# Binding the N-terminal strand of a phage tail fiber assembly protein

The surface covered by the starting design centered on the N-terminal strand of the target, the probable tail fiber assembly protein of Acyrthosiphon pisum secondary endosymbiont phage 1. That strand offered backbone groups for pairing and hydrophobic side chains for packing. Every structure and binding effect here is a prediction model's presumably sensible estimate, and none was measured.

Target sequence: MDCNRMVIMNSVNEETYYFGQRKLAWFAGSMKKDYIEAGSWDDKAKAVPYSVYREFALNPAPIGKTLGISEKGDPIWVDIPPKTKHQLITEAEDKKSGLMQGAREVISPLQDAIDLEMATQEETQKLTAWKRYRVLLNRLDTSNAPDIDWPKKPE

Starting minibinder, 92 residues: STVEVDVLVKDEPAKDKNYVRVLELEFENDGNKIKATLKFNKDGKADATATDEKGLIESIEAEQISPESPNEIEIIIFYKDGSIAVALLVLN

Computed backbone of the complex, before any changes:
């Protein structure tokens, strides 16, 4: 047996928890003054039972779900909306940009070694592989997202 | 109110094929000595039982907070008088 430390919040059901209907946020009632001072309190906040707070604030959303609000102002799990074509293209462009940056970071010092006639055979081979990868990345057409044939990253 | 307590932890692979991990806990809360057994399934939820010196506990529940944080355990203690305590255990 190992000795550890554990934090216990006693009598949590004596604390009133609030669901912020405008902000989809959670508040402890005992801290209301602090939230108001900080400008973060939701004036449409609704008190909820602890069981509701535990399910929706303290647990991660189920797969495919996100936090929503019912017609009565209660928290519910709703389906994550399908991504639009624009969103899919934007995500693909962001991925391409990140991969291009990663390739640049690998290529730059290898190119310096070549330029200074200091490159090993291993460095020369690595540079060729990463340059080929970057060429294929640059040629990708992201307008057909999510149907994109991402080139395989070199070893 | 929030308190920090020492807890004795025995963390072992499960012997029963229905579970993947067993935690045995010994701690004291508000002068009441508690022994709990948490038997985790592959989804990170536990079949949890407790005994306590003063007989105040109705039931407990436990869950790993996420698959990425298997050593962060949330424990909910339901007392017979209707009060509820929430404990966060972070294993080293």
């Amino acid at each position: 047996m190992d000795c550890n430390r554990m934090v216990i919040m006693n009598s949590v059901n004596e604390e009133t928890y609030y669901f912020g209907q405008r902000k989809l946020a959670w508040f402890a009632g005992s801290m209301k003054k602090d939230y108001i001072e900080a400008g973060s309190w939701d004036d449409k906040a609704k008190a909820v039972p602890y069981s509701v707070y535990r399910e929706f604030a303290l647990n991660p959303a189920p797969i495919g779900k996100t936090l929503g609000i019912s017609e009565k102002g209660d928290p519910i799990w709703v389906d994550i909306p399908p991504k639009t074509k624009h969103q899919l293209i934007t995500e693909a462009e962001d991925k391409k940009s990140g991969l291009m940056q990663g390739a640049r970071e690998v290529i730059s010092p290898l190119q310096d070694a070549i330029d200074l006639e200091m490159a090993t055979q291993e460095e020369t081979q690595k540079l060729t592989a990463w340059k080929r990868y970057r060429v294929l990345l640059n040629r990708l057409d992201t307008s057909n997202a999510p149907d994109i044939d991402w080139p395989k990253k070199p070893e | 109110s929030t308190v920090e307590v020492d807890v004795l932890v025995k963390d072992e692979p499960a012997k029963d094929k229905n579970y993947v991990r067993v935690l045995e806990l010994e701690f004291e809360n508000d002068g009441n000595k508690i022994k709990a057994t948490l038997k985790f399934n592959k989804d990170g939820k536990a079949d949890a039982t407790a005994t306590d010196e003063k007989g105040l506990i109705e039931s407990i529940e436990a869950e790993q907070i996420s698959p990425e944080s298997p050593n962060e355990i949330e424990i909910i203690i339901f007392y017979k008088d209707g009060s509820i305590a929430v404990a966060l255990l972070v294993l080293n």

Binder strand 1 paired with the target's backbone from Asp2 to Asn10, while strand 7 paired along the other edge, including target Val7 and Met9. Binder Val5, Phe27 and Ala87 lay against target Met6 and Ile8. Each step was compared with the parent sequence, meaning the best design up to that point.

## Strand 7 and the margins of the interface

Step 1 made Glu24→Asp + Glu68→Phe + Leu88→His. Binder Glu24 had grazed target Met1, Glu68 had no lasting contact, and Leu88 had paired with the backbone of target Val7. The takeaway was that predicted binding held steady, so the parent sequence stayed. The variant could not be placed reliably on the target, leaving its contacts unknown.

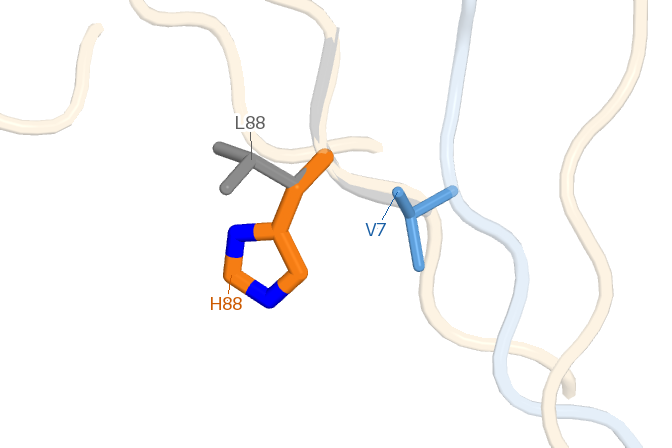
Leu88→His beside target Val7, with the old side chain gray, the new one orange and the target blue. Each close-up shows one of several predicted models, with close polar atoms joined by dashes; the text goes by what most predictions agree on, which may be fewer bonds.

Step 2 took the loop change Glu68→Phe alone, replacing a glutamate without a regular target partner. Carrying it, the binder was predicted to bind like the parent sequence, which was kept. The phenylalanine found no partner either, suggesting that the loop was out of reach in this pose.

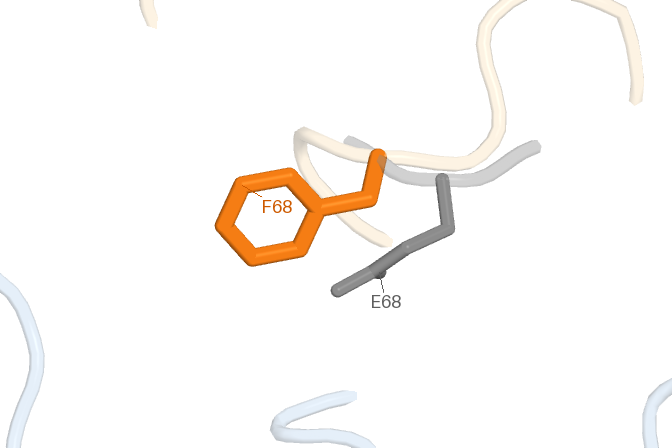
Glu68→Phe, with no target residue near enough to draw.

Step 3 tried Glu72→Phe in strand 6, where the glutamate also lacked a consistent contact. This variant was expected to bind the target about the same and was set aside. The new ring settled on no part of the target, so it probably buried little surface.

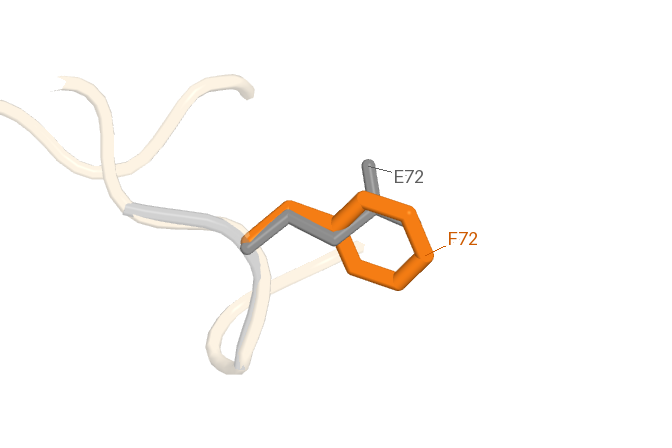
Glu72→Phe, with no target residue within drawing range.

Step 4 combined Ile65→Leu + Glu72→Phe + Leu88→His. Of the old residues, only Leu88 had engaged the target, through the backbone of target Val7. Computationally, the variant bound comparably to the parent sequence and did not replace it. Its pose was too uncertain to interpret.

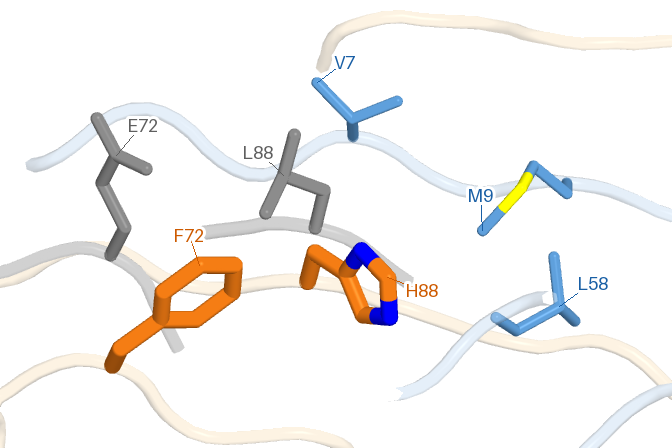
Leu88→His and Glu72→Phe with target Val7, Met9 and Leu58.

Step 5 made Ile76→Phe in strand 6, where the isoleucine had no persistent target contact. Predicted binding after the change was slightly stronger, and Phe76 was carried forward. The ring had no persistent contact either, and binder Asn92 lost its hydrogen bonding to target Asn4, so the contacts did not explain the gain.

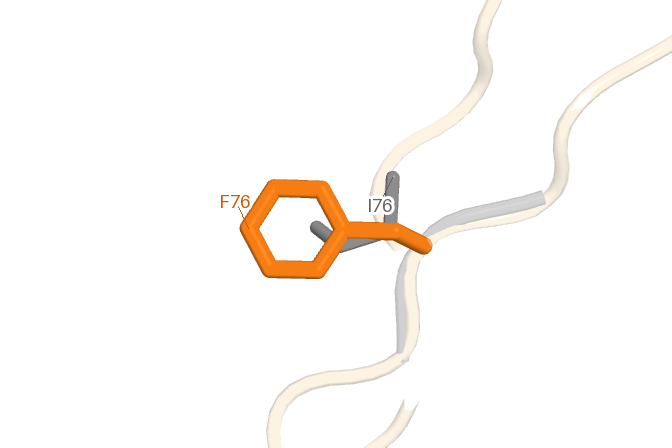
Ile76→Phe, with no target residue close enough to show.

## The strands flanking the target's N-terminus

Step 6 introduced Val7→Gln + Val9→Tyr + Leu88→Met, all at backbone-paired positions. Both binder valines had also rested on target Asn4, and the first on target Met6. The variant's modelled binding underperformed the parent sequence, and it was dropped. No dependable pose emerged to show which change was responsible.

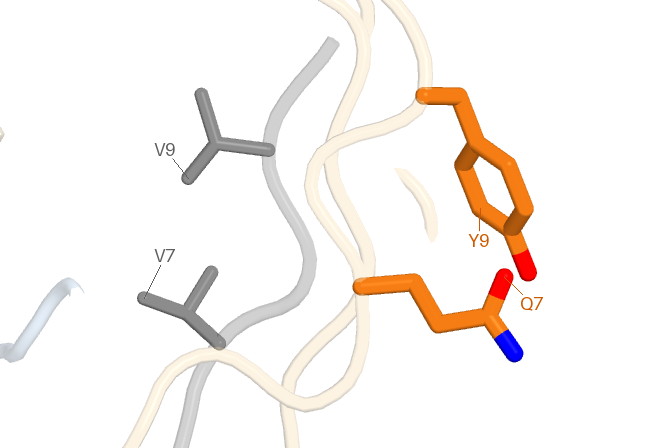
Val7→Gln and Val9→Tyr, with no target residue near enough to draw.

Step 7 isolated Val9→Tyr, whose valine had paired with target Asp2 and touched target Asn4. The takeaway was that predicted binding deteriorated, so valine stayed. The pose was again uncertain, but β-branched valine favors strands, and the larger tyrosine may have disturbed the pairing.

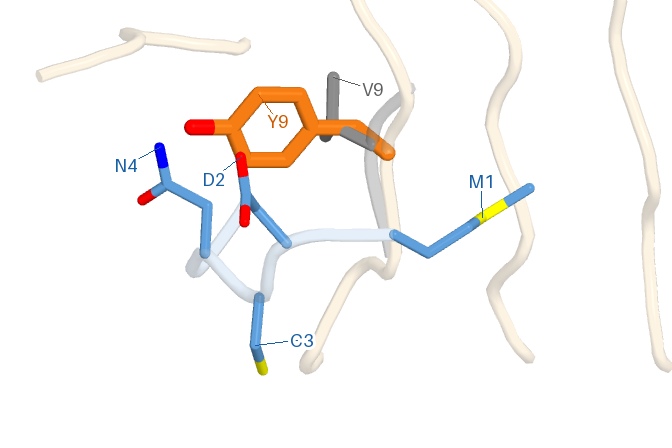
Val9→Tyr beside target Met1, Asp2, Cys3 and Asn4.

Step 8 made Ala87→Met in strand 7, where alanine had sat against target Met6 and Ile8. Carrying methionine, the binder was predicted to bind worse than the parent sequence, and the change was discarded. Without a trustworthy pose, crowding by the longer side chain was only a plausible explanation.

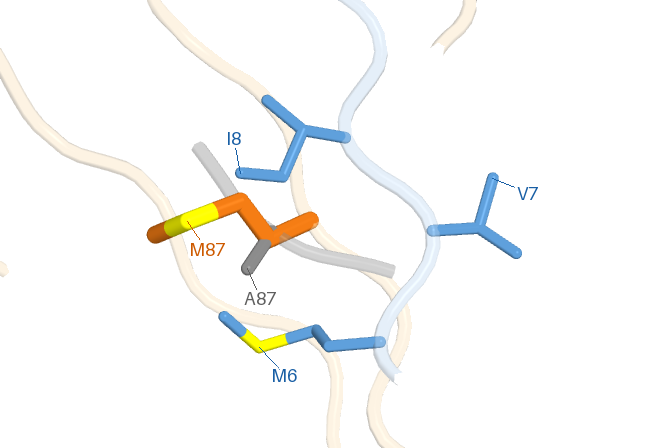
Ala87→Met beside target Met6, Val7 and Ile8.

Step 9 tried Val3→Trp, at a position paired with the backbone of target Ile8. This variant was expected to bind the target worse and was not kept. Its placement was unresolved, though the bulky indole may have fitted poorly beside the paired strands.

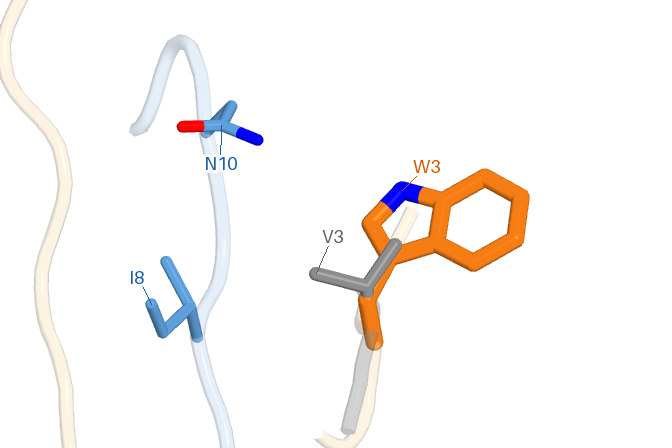
Val3→Trp beside target Ile8 and Asn10.

## Strands 5 and 6 and their connecting loop

Step 10 made Glu63→Arg + Glu68→Phe + Ser69→Ala, replacing residues that had no stable hold on the target. Computationally, this binder bound favorably compared with the parent sequence, and all three changes were adopted. Binder Arg63 lay against target Trp26, Tyr53 and Ala57, hydrogen bonding to Tyr53 and the Trp26 backbone. Binder Phe68 met target Leu24, while Ala69 remained unengaged.

Arginine can lie along aromatic rings while donating hydrogen bonds, which probably suited this patch. Its contribution was not isolated, however, and Phe68, neutral alone, may have helped in the new setting.

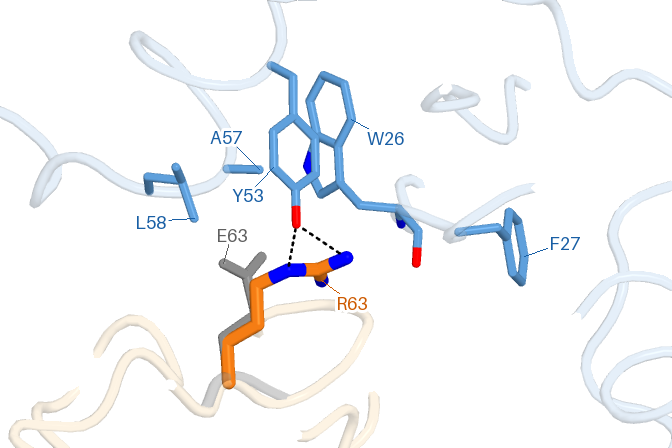
Glu63→Arg with target Trp26, Phe27, Tyr53, Ala57 and Leu58.

Step 11 combined Asn29→Leu + Ser66→Asn + Glu72→Phe. Binder Asn29 had touched target Ile8 and hydrogen bonded to target Asn10. Binder Ser66 had bonded to the backbone of target Leu24 and touched target Ala25, and Glu72 had bonded to target Ser40. Predicted binding after these changes was weaker, and the parent sequence stood.

Binder Leu29 kept only the packing, Asn66 merely brushed the target, and Phe72 settled against target Met31, Asp34, Tyr35 and Ala38. The lost hydrogen bonds may have outweighed anything the ring added.

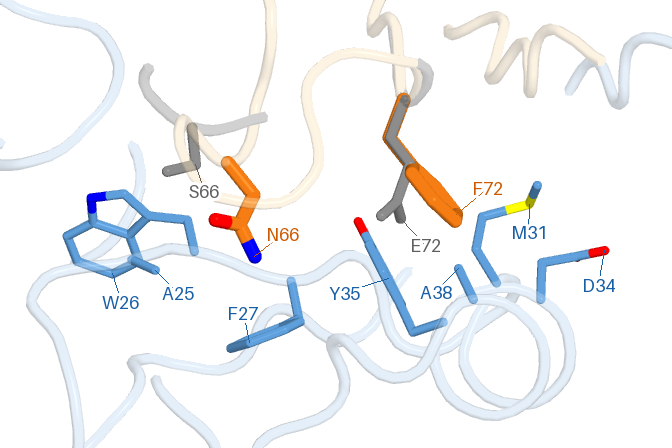
Glu72→Phe and Ser66→Asn with target residues including Ala25, Trp26, Met31 and Tyr35.

## Strand 7 and the surrounding sheet and loops

Step 12 made Glu72→Phe + Ile84→Thr + Leu88→His. Binder Glu72 had bonded to target Ser40, Ile84 had paired with target Ser11 and Val12, and Leu88 had paired with target Val7 while touching target Tyr35. The variant's predicted binding far outperformed the parent sequence, and all three changes were carried forward.

Binder Phe72 again covered target Met31, Asp34, Tyr35 and Ala38. His88 kept the backbone pairing, hydrogen bonded to target Glu15 and nestled against target Tyr17, Ala28 and Met31, whereas Thr84 made only glancing contact. An aromatic ring on the helix and a polar ring in a partly polar pocket plausibly drove the gain. Both had been present without benefit in step 4, so they probably depended on the changes adopted since, or on Thr84.

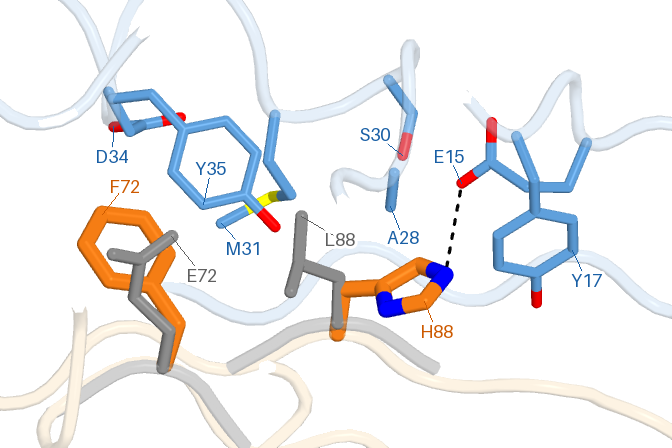
Leu88→His and Glu72→Phe with target residues including Glu15, Tyr17, Met31 and Tyr35.

Step 13 tried Leu8→Met + Ile65→Asp + Thr84→Gln. Binder Leu8 had touched target Met1 and Cys3, Ile65 had covered target Trp26, Phe27 and Ala28, and Thr84 had skimmed target Asn10 through Val12. Carrying these changes, the binder was predicted to bind worse than the parent sequence, which was retained.

Binder Met8 added contact with target Asp2, and Gln84 hydrogen bonded to target Val12 and Tyr50. Asp65 bonded to target Tyr35 but left the hydrophobic patch. Uncovering that patch was the likeliest cost, although this change was not tested alone.

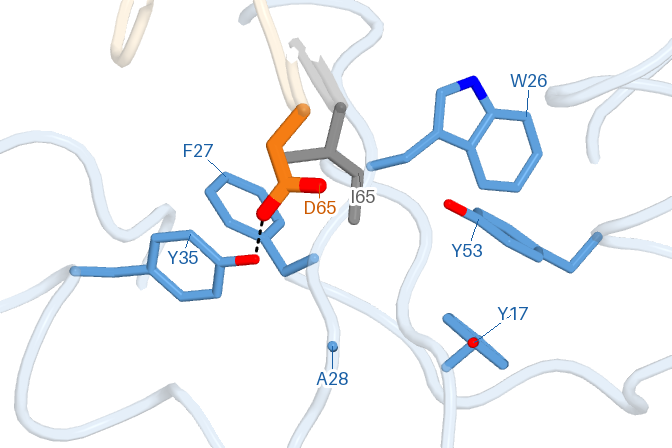
Ile65→Asp with target residues including Trp26, Phe27, Ala28 and Tyr35.

Step 14 introduced Arg63→Phe + Ala87→Met + His88→Leu. Binder Arg63 had hydrogen bonded to target Tyr53 and the Ala57 backbone and touched target Leu58. Ala87 had rested on target Met6 and Ile8, and His88 had occupied the pocket beside target Glu15. This variant was expected to bind the target far worse and was rejected.

Binder Phe63 retained only target Leu58, while Met87 touched the same residues as alanine had. Leu88 stayed paired and met target Met31 and Tyr35, but could not bond to target Glu15. The missing polar contacts probably mattered, though Met87 had already been unfavorable alone.

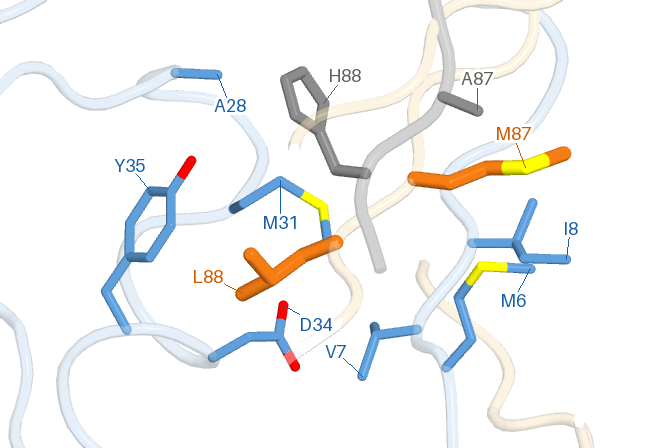
His88→Leu and Ala87→Met with target residues including Met6, Ile8, Met31 and Tyr35.

Step 15 made Phe68→Asp + Ala69→His + Glu74→Tyr. Binder Phe68 had lain on target Lys23 and Ala25, Ala69 had grazed target Ser40, and Glu74 had hydrogen bonded to target Tyr17 and Tyr53. Computationally, the variant bound very unfavorably compared with the parent sequence and was dropped.

Binder Asp68 lost touch with the target, and His69 reached target Ala38 and Ser40. Tyr74 still lay against the target tyrosines but hydrogen bonded to target Glu15 instead. Losing the loop's ring, the carboxylate that suited the tyrosine hydroxyls, or both could explain the decline.

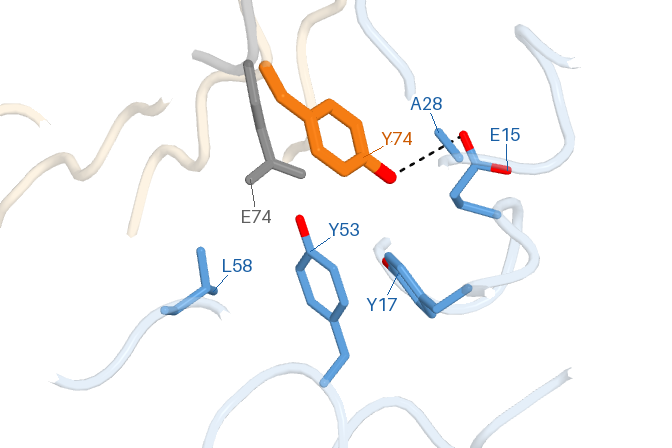
Glu74→Tyr with target Glu15, Tyr17, Ala28, Tyr53 and Leu58.

## The whole interface

The best design came from step 12 and carried Glu63→Arg + Glu68→Phe + Ser69→Ala + Glu72→Phe + Ile76→Phe + Ile84→Thr + Leu88→His. Its interface was confidently modelled, and its predicted binding was far better than the starting design's.

Final sequence: STVEVDVLVKDEPAKDKNYVRVLELEFENDGNKIKATLKFNKDGKADATATDEKGLIESIEARQISPFAPNFIEIFIFYKDGSTAVAHLVLN

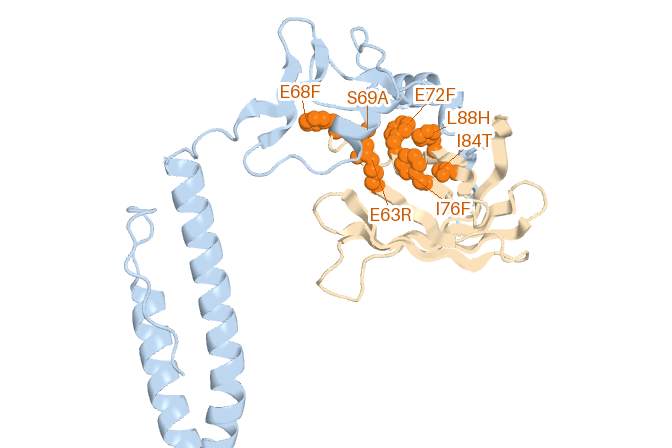
The final complex, with the target pale blue, the binder pale orange and the changed side chains as orange spheres.

The predictions favored pairing along both edges of the target's N-terminal strand, with compact binder residues at Val3, Val9 and Ala87. Beyond it, they favored hydrophobic cover: binder Ile65 on target Trp26 and Phe27, Phe68 on the loop at target Lys23 and Ala25, Phe72 on the helix around target Tyr35, and Phe76 on target Val12 and Leu58. They also favored hydrogen bonds from binder Arg63 to target Tyr53 and Ala57, Glu74 to target Tyr17 and Tyr53, and His88 to target Glu15. Most of these outer preferences were inferred from combined changes and may hold only together.

The predictions argued against bulky side chains at binder positions 3, 9 and 87. More tentatively, they argued against aspartate at 65 or 68, and against trading the hydrogen bonds at 29, 63 and 88 for hydrophobic contact alone.